An aspartate on a strand, next in sequence to a valine, marked this site on a PEP-CTERM protein-sorting domain-containing protein from Verrucomicrobiota. Further strands and an acidic loop residue completed the surface facing an 83-residue helical minibinder. All structures and binding effects here are model predictions, not experimental findings.

Target sequence: MKFLFSSICMLSLLASQWSLGALWQSGHGDIGIGFDGTDWDPHFHFHEEEGEHEGEEHKDDDDHEGEDDHDHDHDHDHEGDNHPIIDGEEATEEEYEIDALTLLVSGGRLPGAGVADSGAADIYVLAQDESLAVAQGTPWVGIAVEEIAPGLLLNDLVTLSLVDVSGPGVYSLWTTDSFGGDSVLMSSALGSDAPDSVALPLEPGHYHFNMGFSEEGIYDVTFNSSGTTVDGVETGTDFTVSFNVVPEPSSVLLLALGAFATLRRRRV

Starting binder: MKFLERLSEDQKRRLRELLDVADAATGGRRNLKRAPLYIAVRKLRKTQAEADEYHRVMREAKARGGSEDEQFNALKRQIRAAQ

Predicted starting complex, target first:
């Protein structure tokens, strides 16, 4: 009974792999950090802009002169929004548990995208810039604290810290300013001088960063969100976000097609 | 964890201090007080093999008990054993 095959251990390993199964492949969403005054609630949050509020901005009071008078940016503009895709389909929920999704990083290595302490010169990136994320077909990932009511936390401030990274390479997080200057905030690289911490005020409460990965494979990145309540109580929680860094599918497909063509030739 | 065996006496003392703070925490402060210990342990690992061993131990502990407390207790036992 105590031999090497504890069926429970084998099932735990398999369940671990299957819990990575739901993939956030592309589109805009957030790592949302909630706090109700006592308990923290890290989760994934997706804005379904049902928005077109449909309801009703179809008020046809538009004696619309001039092109810009069509300022009820009509409903149709929202259809071009960067909708989240999970397992090949638009997300069906607005919120998912933080362990329910894995972020797919499938845009390939970006030449020269490496920054200080990113672990390589050519790295995989989830981009801060939406246009780049859309062009790569990768998630545009925000970190959001705006769900937290003002006045619960001293200074209305959340601190996000990098606790640990489990993965085959270096995880990094940085911002790029409008002049192209990079500020590295987190890195798992050996000897990194990154602070491994970032301040997230509730205003504006929604932030985008570049996230970098130096190697292909599965990364589990553990953060801590923390703050001090207005009553002086220090509080915080850890949470883990999973990433699956893969080569571009077209490169794999081209290799497979090449192998198939070579095998076909053998019959000649 | 083999990397704990190669630590200097100063490194062992620092881990013991961080562990004592983390172990004394109760209720909702536990995750907050454990994070500095986890960060320090991360910075002491020098190779991928050391990181892989650490993460295997932590993953197995979570699977056994289903909670972060089991991970903390596993790390505590490893640190105490290496002192």
């Amino acid at each position: 009974m105590k031999f090497l095959f504890s069926s429970i251990c084998m099932l735990s390993l398999l369940a671990s792999q299957w819990s990575l199964g739901a993939l956030w492949q592309s589109g805009h969403g957030d790592i949302g950090i909630g706090f109700d005054g006592t308990d923290w609630d890290p989760h994934f949050h997706f804005h379904e802009e049902e928005g077109e509020h449909e309801g009703e901005e179809h008020k046809d009071d538009d004696d619309h002169e001039g092109e810009d008078d069509h300022d009820h940016d009509h409903d149709h503009d929202h259809e071009g929004d960067n909708h989240p895709i999970i397992d090949g389909e638009e997300a069906t929920e607005e919120e998912y548990e933080i362990d329910a999704l894995t972020l797919l990083v499938s845009g390939g290595r970006l030449p020269g995208a490496g920054v200080a302490d990113s672990g390589a010169a050519d790295i995989y990136v989830l981009a801060q810039d939406e246009s780049l994320a859309v062009a790569q077909g990768t998630p545009w990932v925000g970190i959001a604290v705006e769900e937290i009511a003002p006045g619960l936390l001293l200074n209305d401030l959340v601190t996000l810290s990098l606790v640990d990274v489990s993965g085959p390479g270096v995880y990094s997080l940085w911002t790029t300013d409008s002049f192209g200057g990079d500020s590295v905030l987190m890195s798992s690289a050996l000897g990194s001088d990154a602070p491994d911490s970032v301040a997230l005020p509730l205003e504006p409460g929604h932030y985008h960063f570049n996230m970098g990965f130096s190697e292909e494979g599965i990364y589990d990145v553990t953060f801590n969100s923390s703050g001090t309540t207005v009553d002086g109580v220090e509080t915080g929680t850890d949470f883990t976000v999973s990433f699956n860094v893969v080569p571009e599918p077209s490169s794999v497909l081209l290799l497979a097609l090449g192998a198939f063509a070579t095998l076909r030739r053998r019959r000649v | 964890m083999k990397f704990l065996e190669r630590l200097s006496e100063d490194q062992k003392r620092r881990l013991r201090e961080l562990l004592d703070v983390a172990d004394a925490a109760t209720g909702g402060r536990r995750n907050l007080k454990r994070a500095p210990l986890y960060i320090a342990v991360r910075k002491l690992r020098k190779t991928q093999a050391e990181a892989d061993e650490y993460h295997r131990v932590m993953r197995e502990a979570k699977a056994r008990g289903g909670s972060e407390d089991e991970q903390f207790n596993a790390l505590k036992r490893q640190i105490r054993a290496a002192q």

The binder's third helix, the following loop and the fourth helix met the target around that aspartate, Asp164. Each new design was compared with the working design, the best one up to that point. Every replacement was in the binder.

## Design 1: positions 35, 42 and 46

A35E and R42F lay in the third helix, and K46E in the loop. Ala35 had packed against the target's Asn224, and Lys46 had grazed Leu190. Arg42 had hydrogen-bonded to the backbone of Leu162 and Val163, rested against Val163 and Asp164, and formed a salt bridge with Asp196.

Relative to the working design, the set seemed to strongly disfavor predicted complex formation. No reliable binding arrangement emerged. Phenylalanine cannot supply arginine's charge or hydrogen bonds, and the added glutamates may have suited an acidic site poorly.

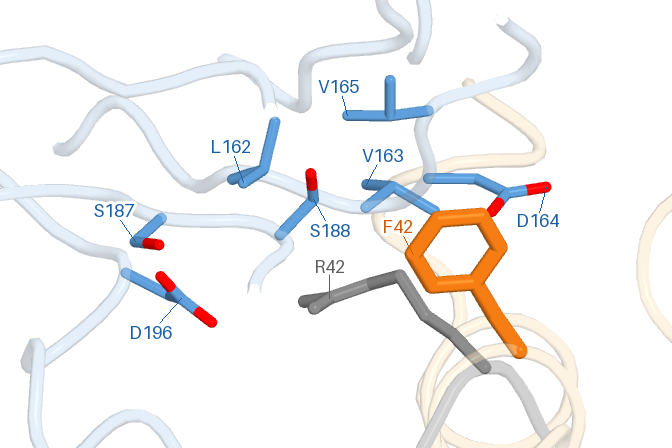
R42F overlaid on the earlier pose near Val163, Asp164 and Asp196, with the old side chain gray, the new one orange and target residues blue. In every panel, a dashed line is a polar contact in that particular model; only those that persist from model to model count as bonds in the text.

## Design 2: positions 33 and 42

K33L and R42Y replaced Lys33, a third-helix salt-bridge partner of the target's Glu234, and Arg42, which bridged to Asp196.

With these replacements, affinity was predicted to fall steeply, and the binder could not be placed with confidence. Tyrosine can donate a hydrogen bond, but its neutral ring was probably a poor substitute for a flexible, charged side chain.

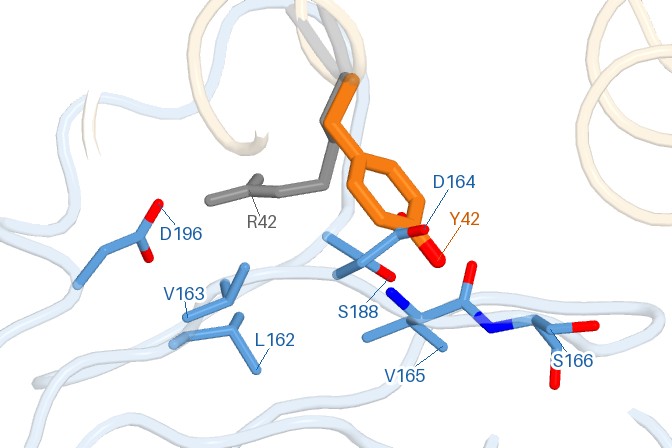
R42Y overlaid on the earlier pose beside the target's Val163, Asp164 and Asp196.

## Design 3: positions 29, 42, 45 and 68

This design combined R29Y, R42K, R45I and E68A. Arg29 had brushed the target's Glu234, while Arg42 and the loop's Arg45 had paired with Asp196 and Asp164, respectively. Glu68, in the fifth helix, had no lasting target contact.

The combination probably impaired binding severely, according to the model, which found no dependable pose. Lysine kept the charge at 42 but lacked arginine's broad hydrogen-bonding group, and isoleucine could not pair with Asp164. Either might have contributed.

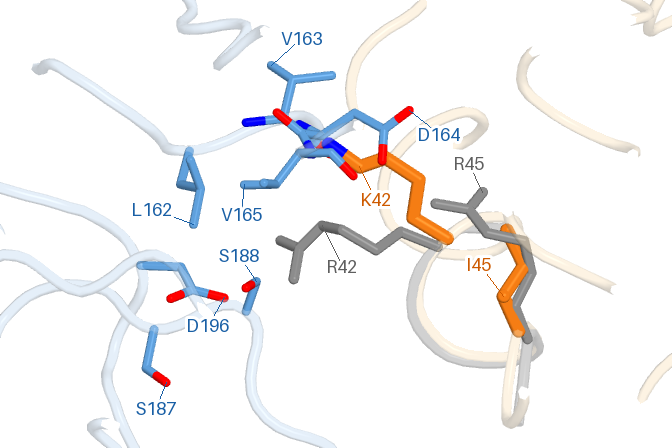
R42K and R45I overlaid on the earlier pose near the target's Val163, Asp164 and Asp196.

## Design 4: positions 31, 32 and 55

N31V, L32A and H55K affected both ends of the interface. Asn31 had hydrogen-bonded to the target's Thr237, and Leu32 had packed against Glu234 and Thr235. In the fourth helix, His55 had hydrogen-bonded to Asp164 and leaned on it and Ser166.

Taken together, they appeared to disfavor predicted binding heavily. The complex was too uncertain for contacts to be read. Losing a polar group at 31, bulk at 32 and a ring at 55 plausibly loosened both ends.

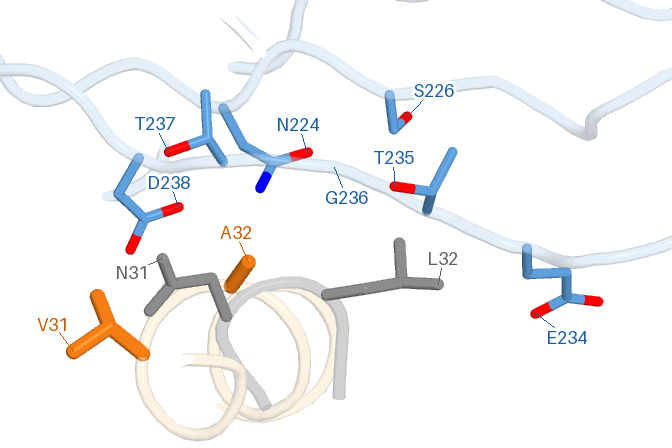
L32A and N31V beside the target's Glu234, Thr235 and Thr237.

## Design 5: positions 29 and 59

R29Q replaced the arginine that skimmed the target's Glu234. R59K replaced a fourth-helix arginine without a steady partner.

Relative to the working design, the pair seemed to strongly favor predicted complex formation, and it became the new working design. Gln29 hydrogen-bonded to the backbone of Glu234, whereas Lys59 made no regular contact. The shorter amide may have fitted this strand better, although its effect was not isolated.

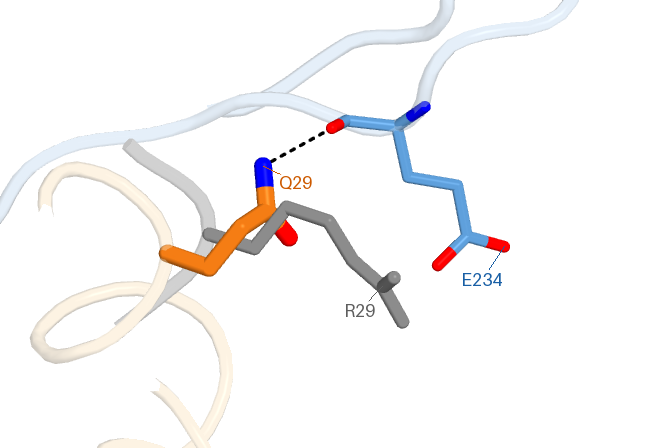
R29Q next to the target's Glu234.

## Design 6: positions 31, 38, 39 and 55

The replacements were N31A, Y38R, I39A and H55S. Asn31 now only skirted the target's Asn224, Thr237 and Asp238. Tyr38 and Ile39, in the third helix, had both packed against Val163. His55 had engaged Asp164, Ser166 and the backbone of Val165.

Affinity was expected to drop sharply, and no trustworthy complex was obtained. A charged residue and a small one probably covered the hydrophobic Val163 poorly, while serine may have been too short to match histidine's reach.

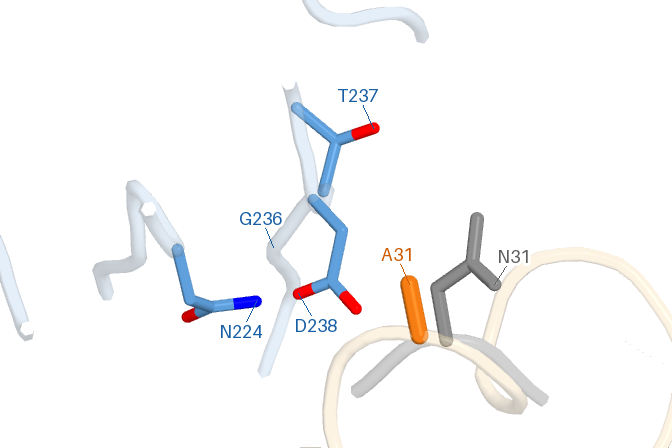
N31A near the target's Asn224, Thr237 and Asp238.

## Design 7: positions 32, 35, 43 and 54

L32N, A35S, K43N and Y54N each introduced a small polar residue. Leu32 had rested on the target's Glu234 and Thr235, and Lys43 had formed a salt bridge with Asp196. Ala35 had lightly touched Val163, Asn224 and Asp238, as had the fourth helix's Tyr54 with Asp164.

These changes probably weakened modelled binding greatly, leaving the binder's position unresolved. Reduced nonpolar packing and the lost charge opposite Asp196 were both plausible causes.

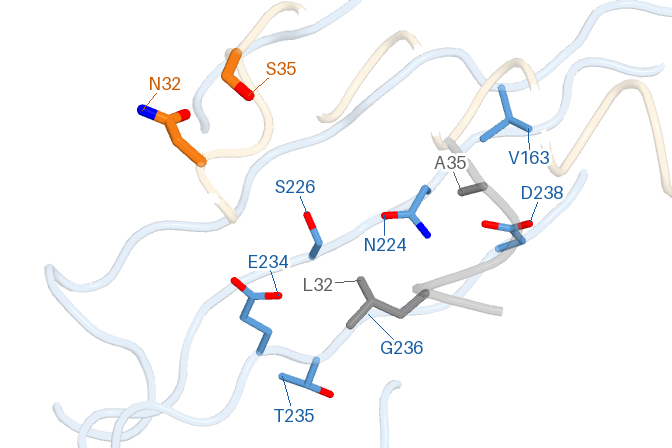
L32N and A35S overlaid on the earlier pose near the target's Asn224, Glu234 and Thr235.

## Design 8: positions 9, 33, 36 and 68

This design carried E9P, K33I, P36D and E68S. Only Lys33 had a steady target partner, Glu234. Glu9 lay in the second helix, Pro36 in the third and Glu68 in the fifth.

As a set, the replacements appeared to favor predicted binding, and all were carried forward. None of the new residues made a lasting target contact, and both the Lys33 salt bridge and Gln29's backbone hydrogen bond disappeared. The contacts therefore did not explain the gain. Removing a proline from the third helix may have steadied it.

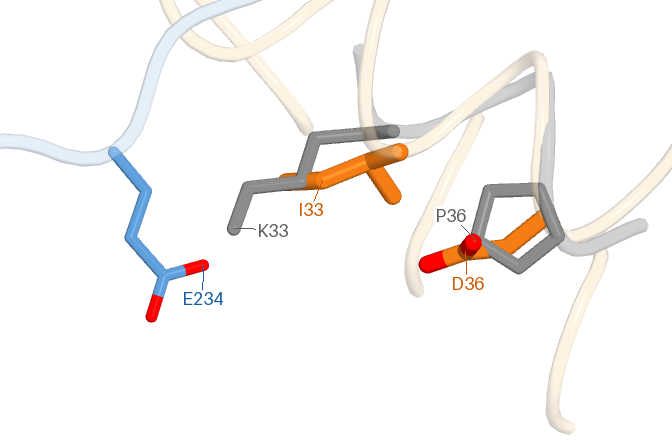
K33I and P36D with the target's Glu234.

## Design 9: positions 31 and 46

N31H and K46V replaced two lightly engaged residues. Asn31 had grazed the target's Asn224, Gly236, Thr237 and Asp238, and Lys46 had grazed Leu190.

Relative to the working design, the pair seemed to disfavor predicted complex formation. His31 and Val46 kept the same faint contacts, which left the decline unexplained. Losing a positive charge near an acidic surface was one possibility.

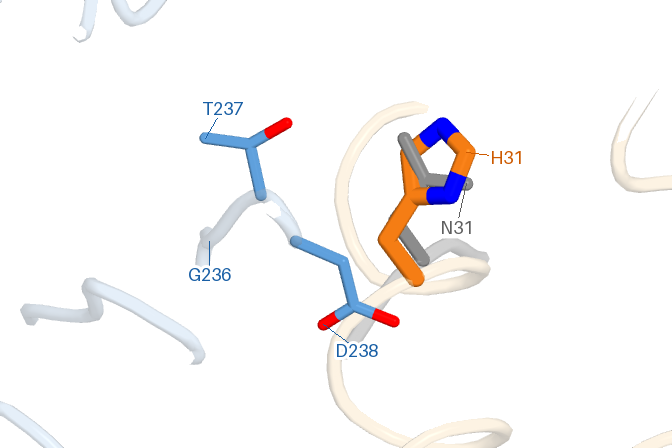
N31H beside the target's Gly236, Thr237 and Asp238.

## Design 10: positions 32, 35, 45 and 48

L32A, A35L, R45L and Q48R came together. Leu32 had packed against the target's Glu234 and Thr235, and Ala35 against Asn224. Arg45 had paired with Asp164, and Gln48, in the fourth helix, had hydrogen-bonded to the backbone of Gly167.

With this set, computed affinity fell greatly, and the model settled on no credible pose. Leucine might have crowded Asn224 at position 35 and could not sustain the salt bridge at 45, while Ala32 offered less packing surface.

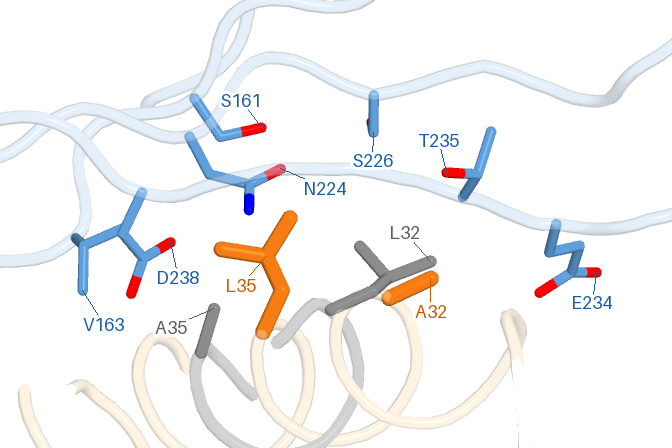
A35L and L32A near the target's Asn224, Glu234 and Thr235.

## Design 11: positions 29 and 42

Q29H and R42T replaced Gln29, then resting against the target's Glu234, and Arg42, which linked the Leu162 and Val163 backbone with Asp196.

The pair probably impaired predicted binding severely. His29 hydrogen-bonded to the Glu234 backbone, and the binder's Gly28 gained a backbone hydrogen bond with Gly236. Thr42 still bonded to the Val163 backbone and touched Asp164, but no longer reached Leu162 or Asp196. Gln48 also lost its bond to Gly167, and His55 its packing on Asp164. The gains apparently could not offset these losses.

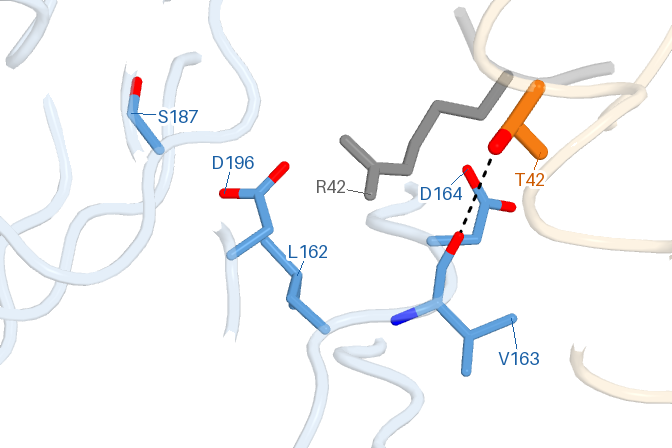
R42T among the target's Leu162, Val163, Asp164 and Asp196.

## Design 12: positions 38, 45 and 47

Y38Q, R45K and T47L replaced Tyr38, which lay against the target's Val163, Arg45, which paired with Asp164, and the loop's Thr47, which brushed Leu190.

Taken together, they appeared to disfavor predicted binding strongly, and the docking was uncertain. Glutamine probably shielded Val163 less well than an aromatic ring, and lysine may not have reproduced arginine's geometry at Asp164.

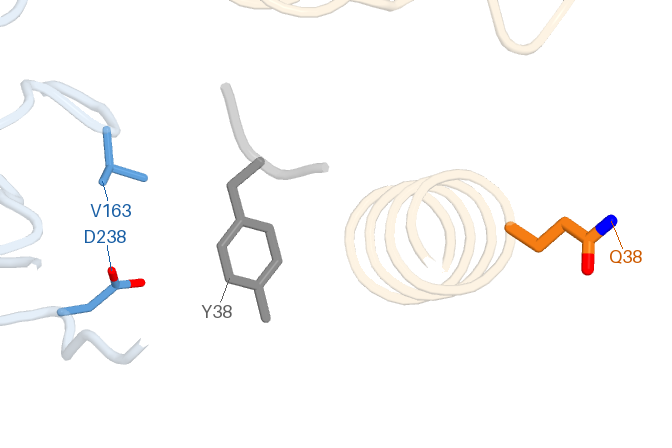
Y38Q overlaid on the earlier pose beside the target's Val163 and Asp238.

## Design 13: positions 21, 41 and 59

V21A, V41I and K59R lay in the second, third and fourth helices, respectively. None of the old residues touched the target consistently.

Relative to the working design, the set seemed to favor predicted complex formation, and it was kept. Ala21 and Ile41 had no steady target contacts, and Arg59 just reached Ser166. The binder's Gly28 gained a backbone hydrogen bond with Gly236, while Gln48 lost its bond to Gly167. Altered packing within the binder may have shifted its seating. Each direction of the swap at 59 had now accompanied a gain, so neither residue was clearly preferable.

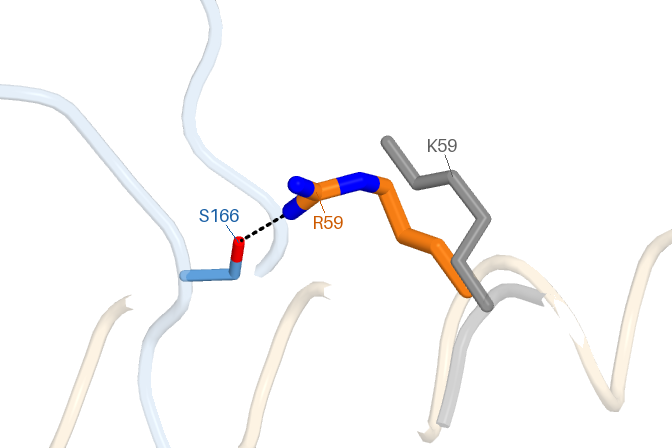
K59R near the target's Ser166.

## Design 14: positions 28, 29 and 42

G28M, Q29N and R42M all lay in the third helix. Gly28 had bonded to the target's Gly236, backbone to backbone, and Gln29 had skimmed Glu234 and Thr235. Arg42 had retained its backbone hydrogen bonds and Asp196 salt bridge.

Affinity was predicted to decrease steeply. Met28 and Asn29 only grazed Glu234, and both position 28 and Asn31 lost their hydrogen bonds to the Gly236 backbone. Met42 packed against Leu162 and Asp164 without any polar bonds. Length alone apparently could not replace arginine, and bulk at 28 may have hindered the backbones' close approach.

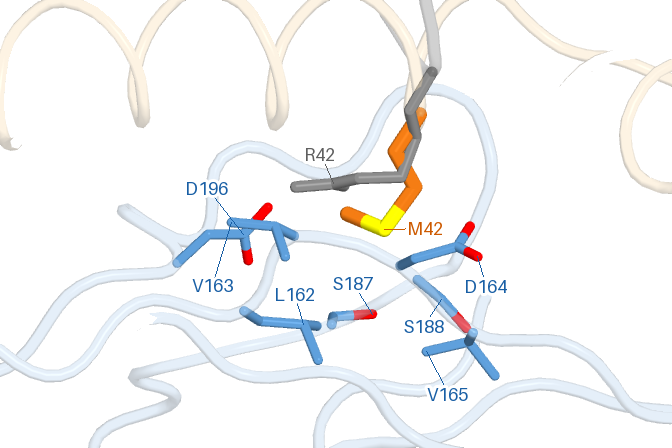
R42M beside the target's Leu162, Asp164 and Asp196.

## The resulting binder

Design 13 was the best overall, with a confidently modelled interface and far better predicted binding than the start. It carried E9P, V21A, R29Q, K33I, P36D, V41I and E68S, with position 59 back to arginine.

Final binder: MKFLERLSPDQKRRLRELLDAADAATGGQRNLIRADLYIAIRKLRKTQAEADEYHRVMREAKARGGSSDEQFNALKRQIRAAQ

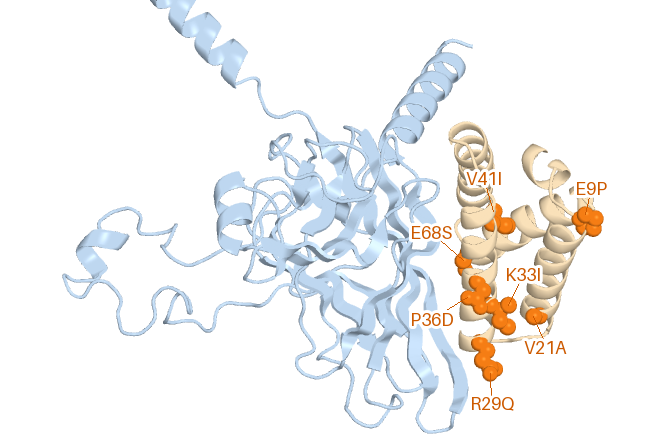
The final complex, with the target pale blue, the binder pale orange and side chains differing from the start as orange spheres.

The predictions favored arginine at binder position 42, joining the target's Leu162 and Val163 backbone to Asp196. Every design that replaced it fared far worse, though each also held other changes. They likewise favored keeping Lys43 opposite Asp196, Arg45 and His55 at Asp164, and the large hydrophobic Tyr38 and Ile39 over Val163. At the other end, they favored a small Ala35 against Asn224, Leu32 across Glu234 to Gly236, and Gly28 and Asn31 bonding to the Gly236 backbone.

The salt bridge to Glu234 and the hydrogen bond to Gly167 appeared dispensable. The predictions argued against removing positive charge near Asp164 and Asp196, shrinking the packing residues or making them polar, and adding bulk at 28 or 35.